Student: The target is Cullin-associated NEDD8-dissociated protein 1 from Mesangiospermae.

Target sequence: MSLPDHYDVKMPCHLILSKLADKCPSAVLAVLDSLVDPLQKTINFKPKQDAVKQEVDRNEDMIRSALRAIASLNRISGGDCSHKFKNLMTEISRSPALSEKYYSIRNE

Starting binder: MSKEEDRVRRALRKLADELLDAFDELADSPDPDSFKTILDIAVRIFKFAEVGDEEERERLFEADFEILEELRRRAK

Computed backbone of the complex, before any changes:
Amino acid sequence: MSLPDHYDVKMPCHLILSKLADKCPSAVLAVLDSLVDPLQKTINFKPKQDAVKQEVDRNEDMIRSALRAIASLNRISGGDCSHKFKNLMTEISRSPALSEKYYSIRNE
Amino acid sequence: MSKEEDRVRRALRKLADELLDAFDELADSPDPDSFKTILDIAVRIFKFAEVGDEEERERLFEADFEILEELRRRAK
């Protein structure tokens, strides 16, 4: 399955997670551990070398939507959050490309 | 992509769109169980979309559509 066929499902889900973080933070934090692997896979997905511009742009939109959801999850997390989530945040901070996008999104 | 994969993708997109609609309809509700139900369905969609396992998917979400329809009905 190619990435363009998944963006129509994943991006609404990222938006819903962001909205739910505002409405029921305790419930979202209870499942935070289960959200990490999917989010990590999305922000690390690279289009093929021969991908056309449209596919590259869609992948960038997908990464940004995932980073928005991650920012919402980070905002509601505290000192006792998931170790997997803390590792995801560390991974983002150590990647110049991801870090630039993430902090751009947070400053919106 | 098989016809079966395409059909499941459309069903998941419809379910995700209906989750957004349900959230908007319930946004002022004081009922936290409604938002937890929306969360549970969203997590299932999100995990399934990341894994992409075509053969398990349709049966898992039919009940979710029914649950979501009832939740939206009770909001009105």

Tutor: Every structure and outcome here is computed, with no experiment behind it.

Student: Does the binder's L19N, A49H variant enhance predicted binding?

Tutor: No, it reduces it sharply. Leu19 in helix 1 packs against the target's Ile16, and loop residue Ala49 against its Lys10, but the variant has no reliable pose. Either the polar asparagine or the larger histidine could be responsible. The starting design remains our template.

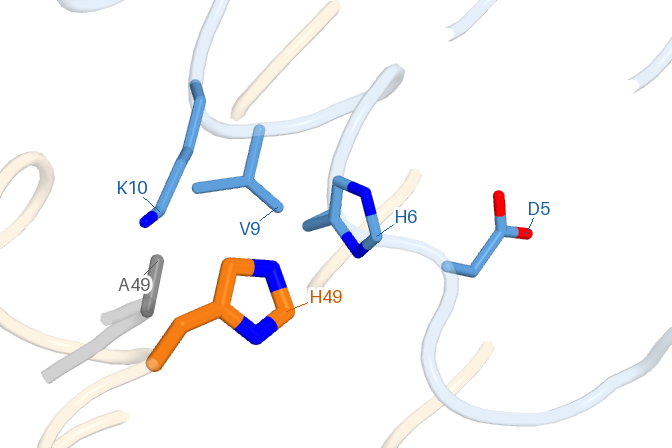
A49H near target Asp5, His6, Val9 and Lys10, with the old side chain gray, the new one orange and target residues blue. These views use one predicted model apiece and draw its polar contacts as dashes; the discussion ignores those that don't recur across predictions.

Student: Does L39Y, in helix 2, hurt predicted binding?

Tutor: Yes, badly. Leu39 rests against the target's Leu20, Ala27, Val28 and Val31. With tyrosine, no convincing pose emerges, perhaps because this hydrophobic patch lacks room for the ring.

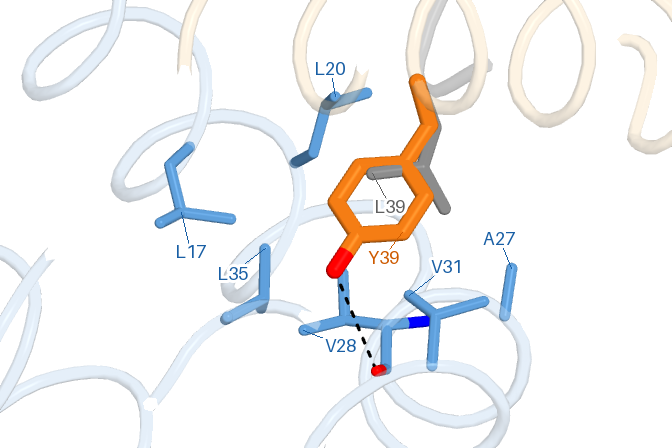
L39Y near target Leu20, Ala27, Val28 and Val31.

Student: Would L20F with A27V, both in helix 1, be preferred over the template?

Tutor: No, the template is predicted to bind better. Phe20 keeps the target's Leu15, Ile16 and Lys19 but loses Pro12, while Val27 retains the backbone hydrogen bond to target Lys23. Binder Phe46 also leaves target Cys13 and Leu17, so added bulk may shift the fit.

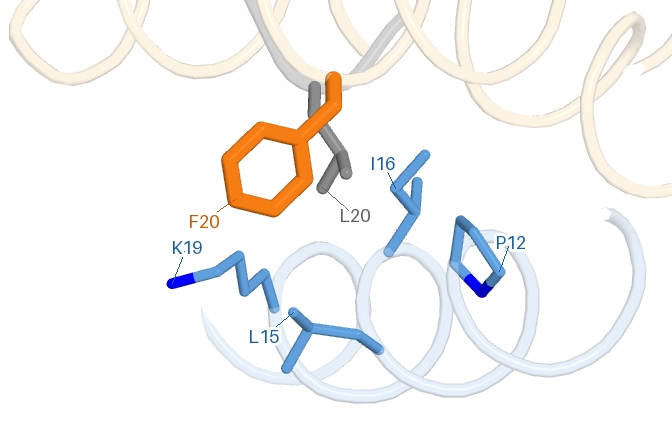
L20F near target Pro12, Leu15, Ile16 and Lys19.

Student: Could A42V, in helix 2, weaken the interaction?

Tutor: Unlikely; the prediction is that it strengthens it. Ala42 only grazes the target's Cys13 and Ile16, whereas valine packs against Ile16 and Leu17, probably filling a small hydrophobic gap. This becomes the template.

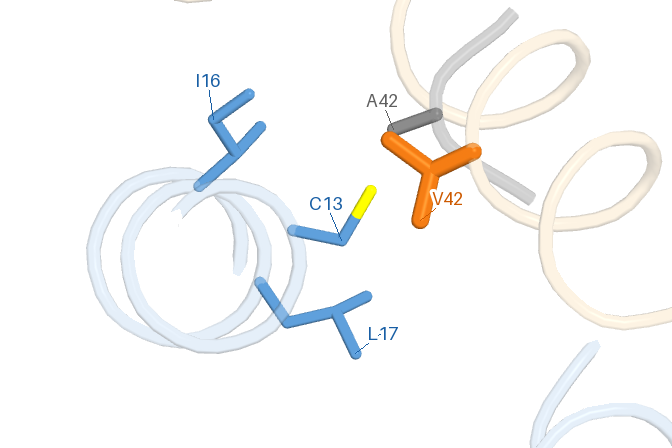
A42V near target Cys13, Ile16 and Leu17.

Student: Is binding enhanced by R9V with L12M, in helix 1?

Tutor: No, predicted binding is essentially unaltered. Val9 meets the target's His6 as arginine does, and Met12 takes over leucine's contact with target Val9. The template stays.

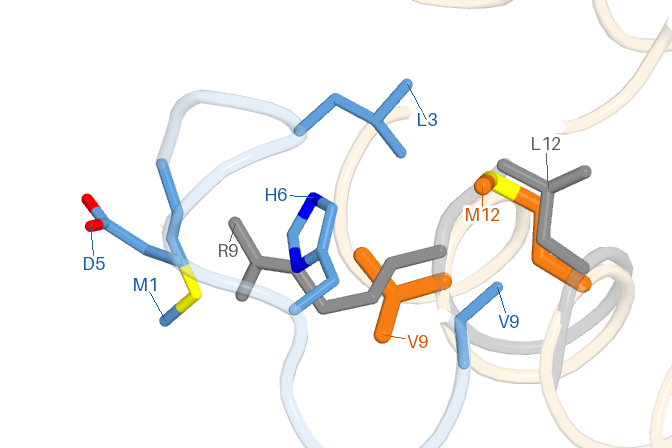
R9V and L12M near target His6 and Val9.

Student: Summarise the binding consequence of V42M.

Tutor: Reduced binding is predicted. Methionine keeps the target's Ile16 and Leu17 and adds Cys13, but binder Val43 loses target Val31, and binder Phe46 loses Leu17. The longer side chain may overfill the gap and displace its neighbours, so valine stays.

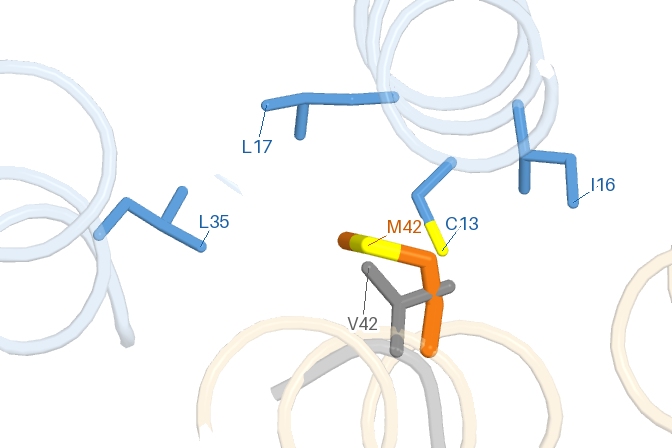
V42M near target Cys13, Ile16 and Leu17.

Student: Does L39A enhance binding?

Tutor: Yes, in the prediction it does. Alanine hardly reaches leucine's partners, target Leu20, Ala27, Val28 and Val31. However, binder Lys36 now meets target Ala27, and binder Arg9 gains a salt bridge to Asp5. A small residue may let helix 2 settle better, which also fits the tyrosine result. This is the new template.

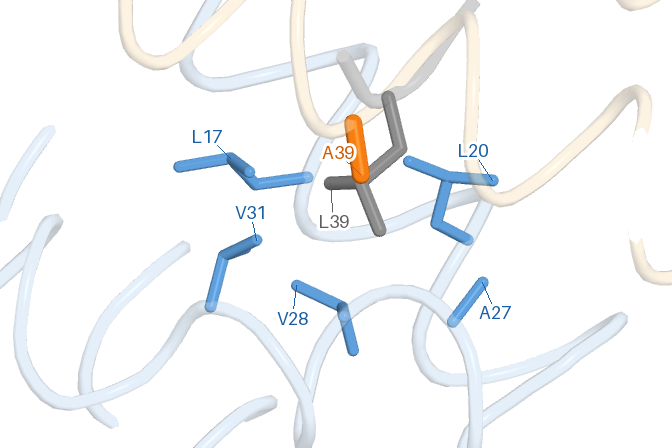
L39A near target Leu20, Ala27, Val28 and Val31.

Student: Does R9M with R13A, in helix 1, hurt binding?

Tutor: No, modelled binding is essentially unchanged. Met9 trades salt bridges with the target's Asp5 and Asp8 for packing against His6, and Ala13 still touches Asp8. These charges appear dispensable, though the template keeps them.

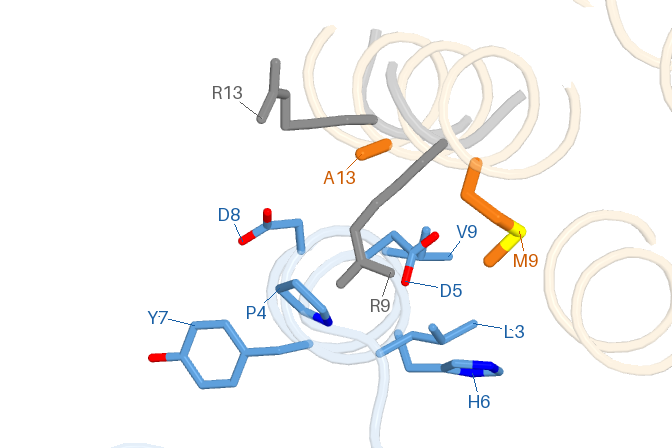
R9M and R13A near target Asp5, His6 and Asp8.

Student: Would R9T with F46L be preferred over the template?

Tutor: No; neither is predicted to bind better, so the template stands. Thr9 gives up the salt bridges. In helix 2, Leu46 keeps the target's Cys13 and Pro38 and adds Lys10, while losing His14, Leu17 and Leu35. The aromatic ring seems optional.

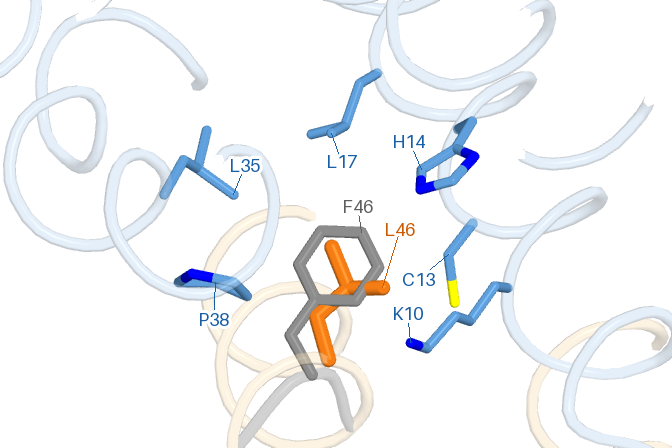
F46L near target Lys10, Cys13, His14, Leu17, Leu35 and Pro38.

Student: Could L12V with A49V weaken the interaction?

Tutor: Unlikely; it is expected to stay similar. Val12 still packs against the target's Val9. Val49 firms up a faint contact with target His6, while binder Ala16 loses target Pro12. Neither substitution is kept.

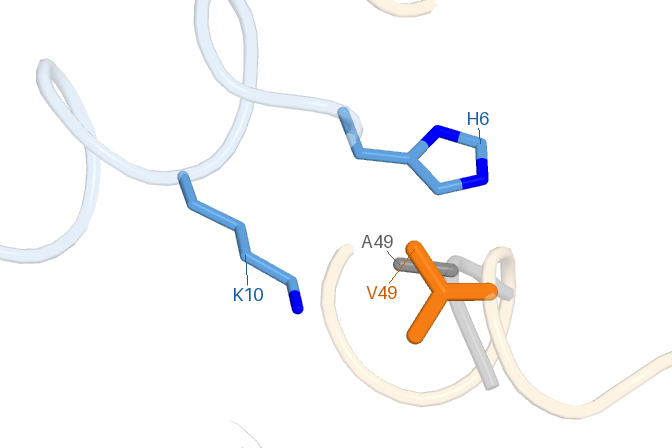
A49V near target His6 and Lys10.

Student: Is binding enhanced by A27T with V42A?

Tutor: No, predicted binding is greatly diminished. Thr27 loses the backbone hydrogen bond to the target's Lys23, and Ala42 gives up Ile16 and Leu17. Undoing the earlier valine gain probably contributes, but the two effects cannot be separated.

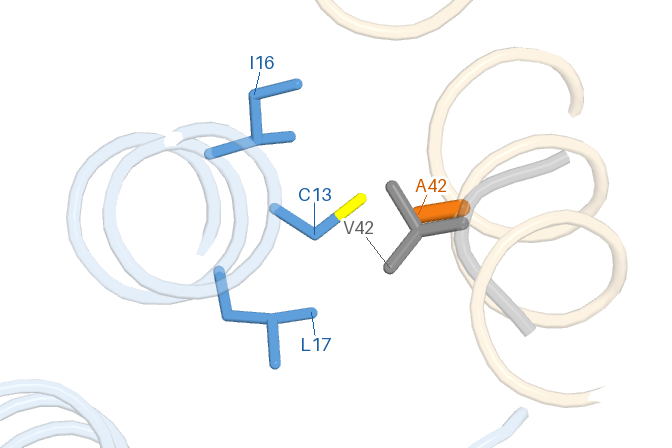
V42A near target Cys13, Ile16 and Leu17.

Student: Summarise the binding consequence of L12A with F65H.

Tutor: Enhanced binding is predicted, and both enter the template. Ala12 touches the target's Val9 as leucine does, and position 65, in helix 3, makes no lasting target contact with either side chain. Binder Arg9 even loses its salt bridge to Asp5. The contacts do not explain this gain.

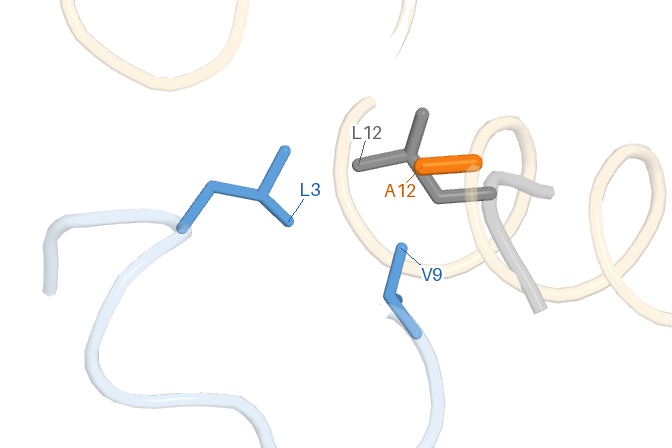
L12A near target Leu3 and Val9.

Student: Does F35Q with F46W, both in helix 2, enhance binding?

Tutor: No, the model shows a large reduction. Phe35 lies against the target's Leu20, Lys23 and Cys24, but glutamine keeps only Cys24. Trp46 adds target His14 and Leu39 while losing Leu35, and binder Ala27 loses its hydrogen bond to Lys23. Lost hydrophobic cover, excess bulk or both may be at fault.

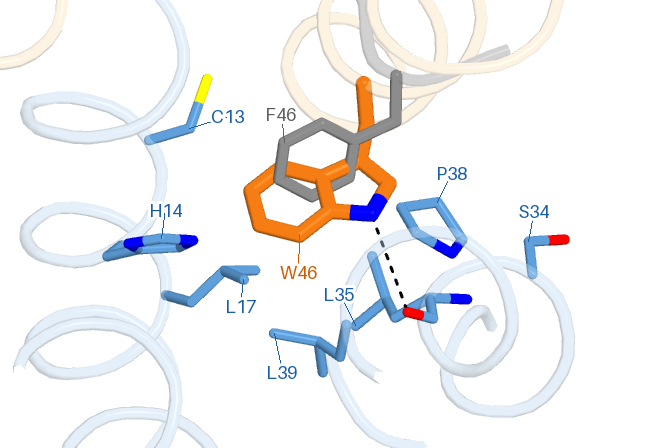
F46W near target Cys13, His14, Leu17, Leu35, Pro38 and Leu39.

Student: Does F46L with A49L hurt binding?

Tutor: No, it is predicted to help, and becomes the template. Leu46 keeps the target's Cys13 and Pro38 but releases Leu17 and Leu35. Where Ala49 touches target Leu3, leucine spreads across His6, Val9 and Lys10. F46L was neutral alongside R9T, which hints at Leu49 as the source, though the two leucines may work together.

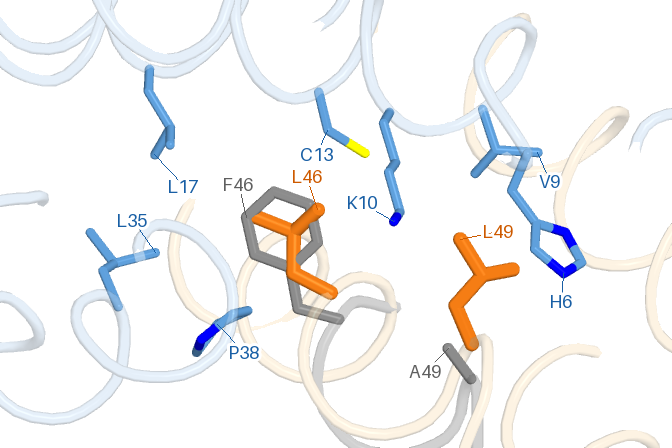
F46L and A49L near target His6, Val9, Lys10, Cys13 and Pro38.

Student: Would A27V with E50M be preferred over the template?

Tutor: No, the template is predicted to bind far better. Loop residue Glu50 forms salt bridges with the target's Lys10 and Lys41, which uncharged methionine cannot replace by packing against Asp37, Pro38 and Lys41. Val27 also loses the hydrogen bond to target Lys23. Either loss could matter.

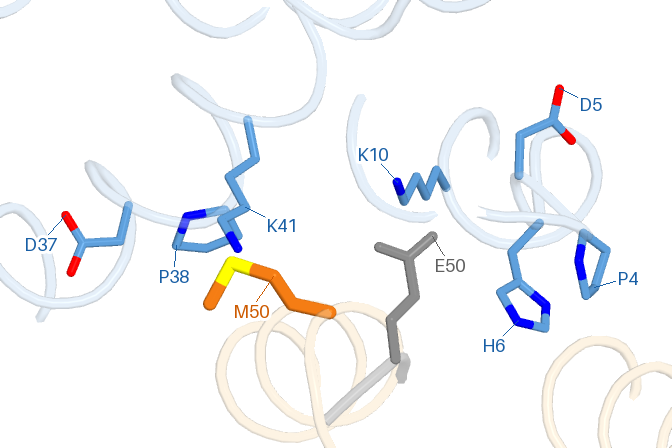
E50M near target Lys10, Asp37, Pro38 and Lys41.

Student: Could L19A weaken the interaction?

Tutor: Unlikely; modelled binding stays similar, and the template is retained. Alanine only brushes the target's Ile16, so leucine's packing there seems expendable. Losing that contact alone therefore probably does not explain the L19N, A49H result.

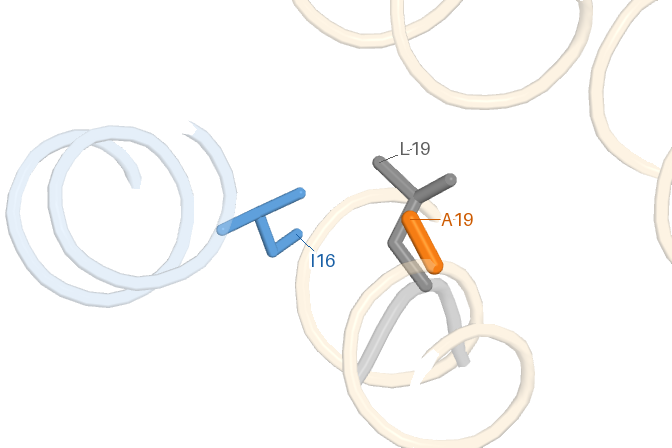
L19A near target Ile16.

Student: Which design is best overall?

Tutor: The one carrying L12A, L39A, A42V, F46L, A49L and F65H. It is predicted to bind far better than the start, with a confidently modelled interface.

Final binder: MSKEEDRVRRAARKLADELLDAFDELADSPDPDSFKTIADIVVRILKFLEVGDEEERERLFEADHEILEELRRRAK

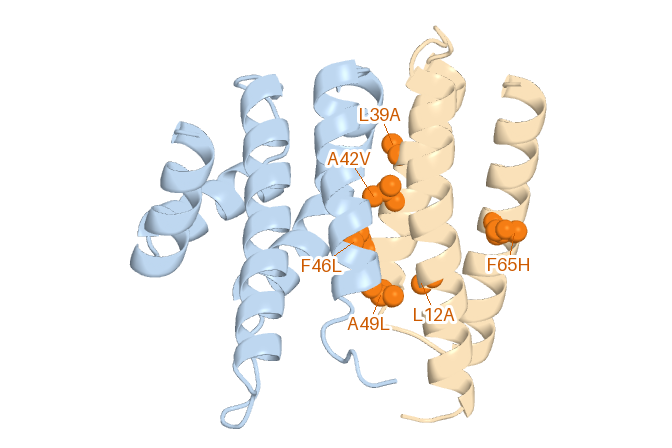
The final complex, with the target pale blue, the binder pale orange and side chains that differ from the start as orange spheres.

Student: What does this target want from a binder?

Tutor: The predictions favor well-sized hydrophobic side chains along helix 2 and the following loop. The clearest cases are valine at binder position 42, against target Ile16 and Leu17, and alanine at 39, beside target Ala27. Leucines at 46 and 49 are favored as a pair, covering target His6, Val9, Lys10, Cys13 and Pro38.

They also favor keeping binder Leu20 against target Leu15 and Ile16, Phe35 against target Leu20, Ala27 with its backbone bond to Lys23, and acidic Glu50 by Lys10 and Lys41, although these were only changed in pairs. Binder Phe23, against target Lys19, Leu20 and Lys23, is untested. Positions 9, 12 and 13 tolerate variety, and 19 accepts alanine.

Avoid tyrosine at 39 and methionine at 42, and be wary of enlarging 27 or putting tryptophan at 46. Here, a side chain that touches more of the target is not necessarily one the predictions favor.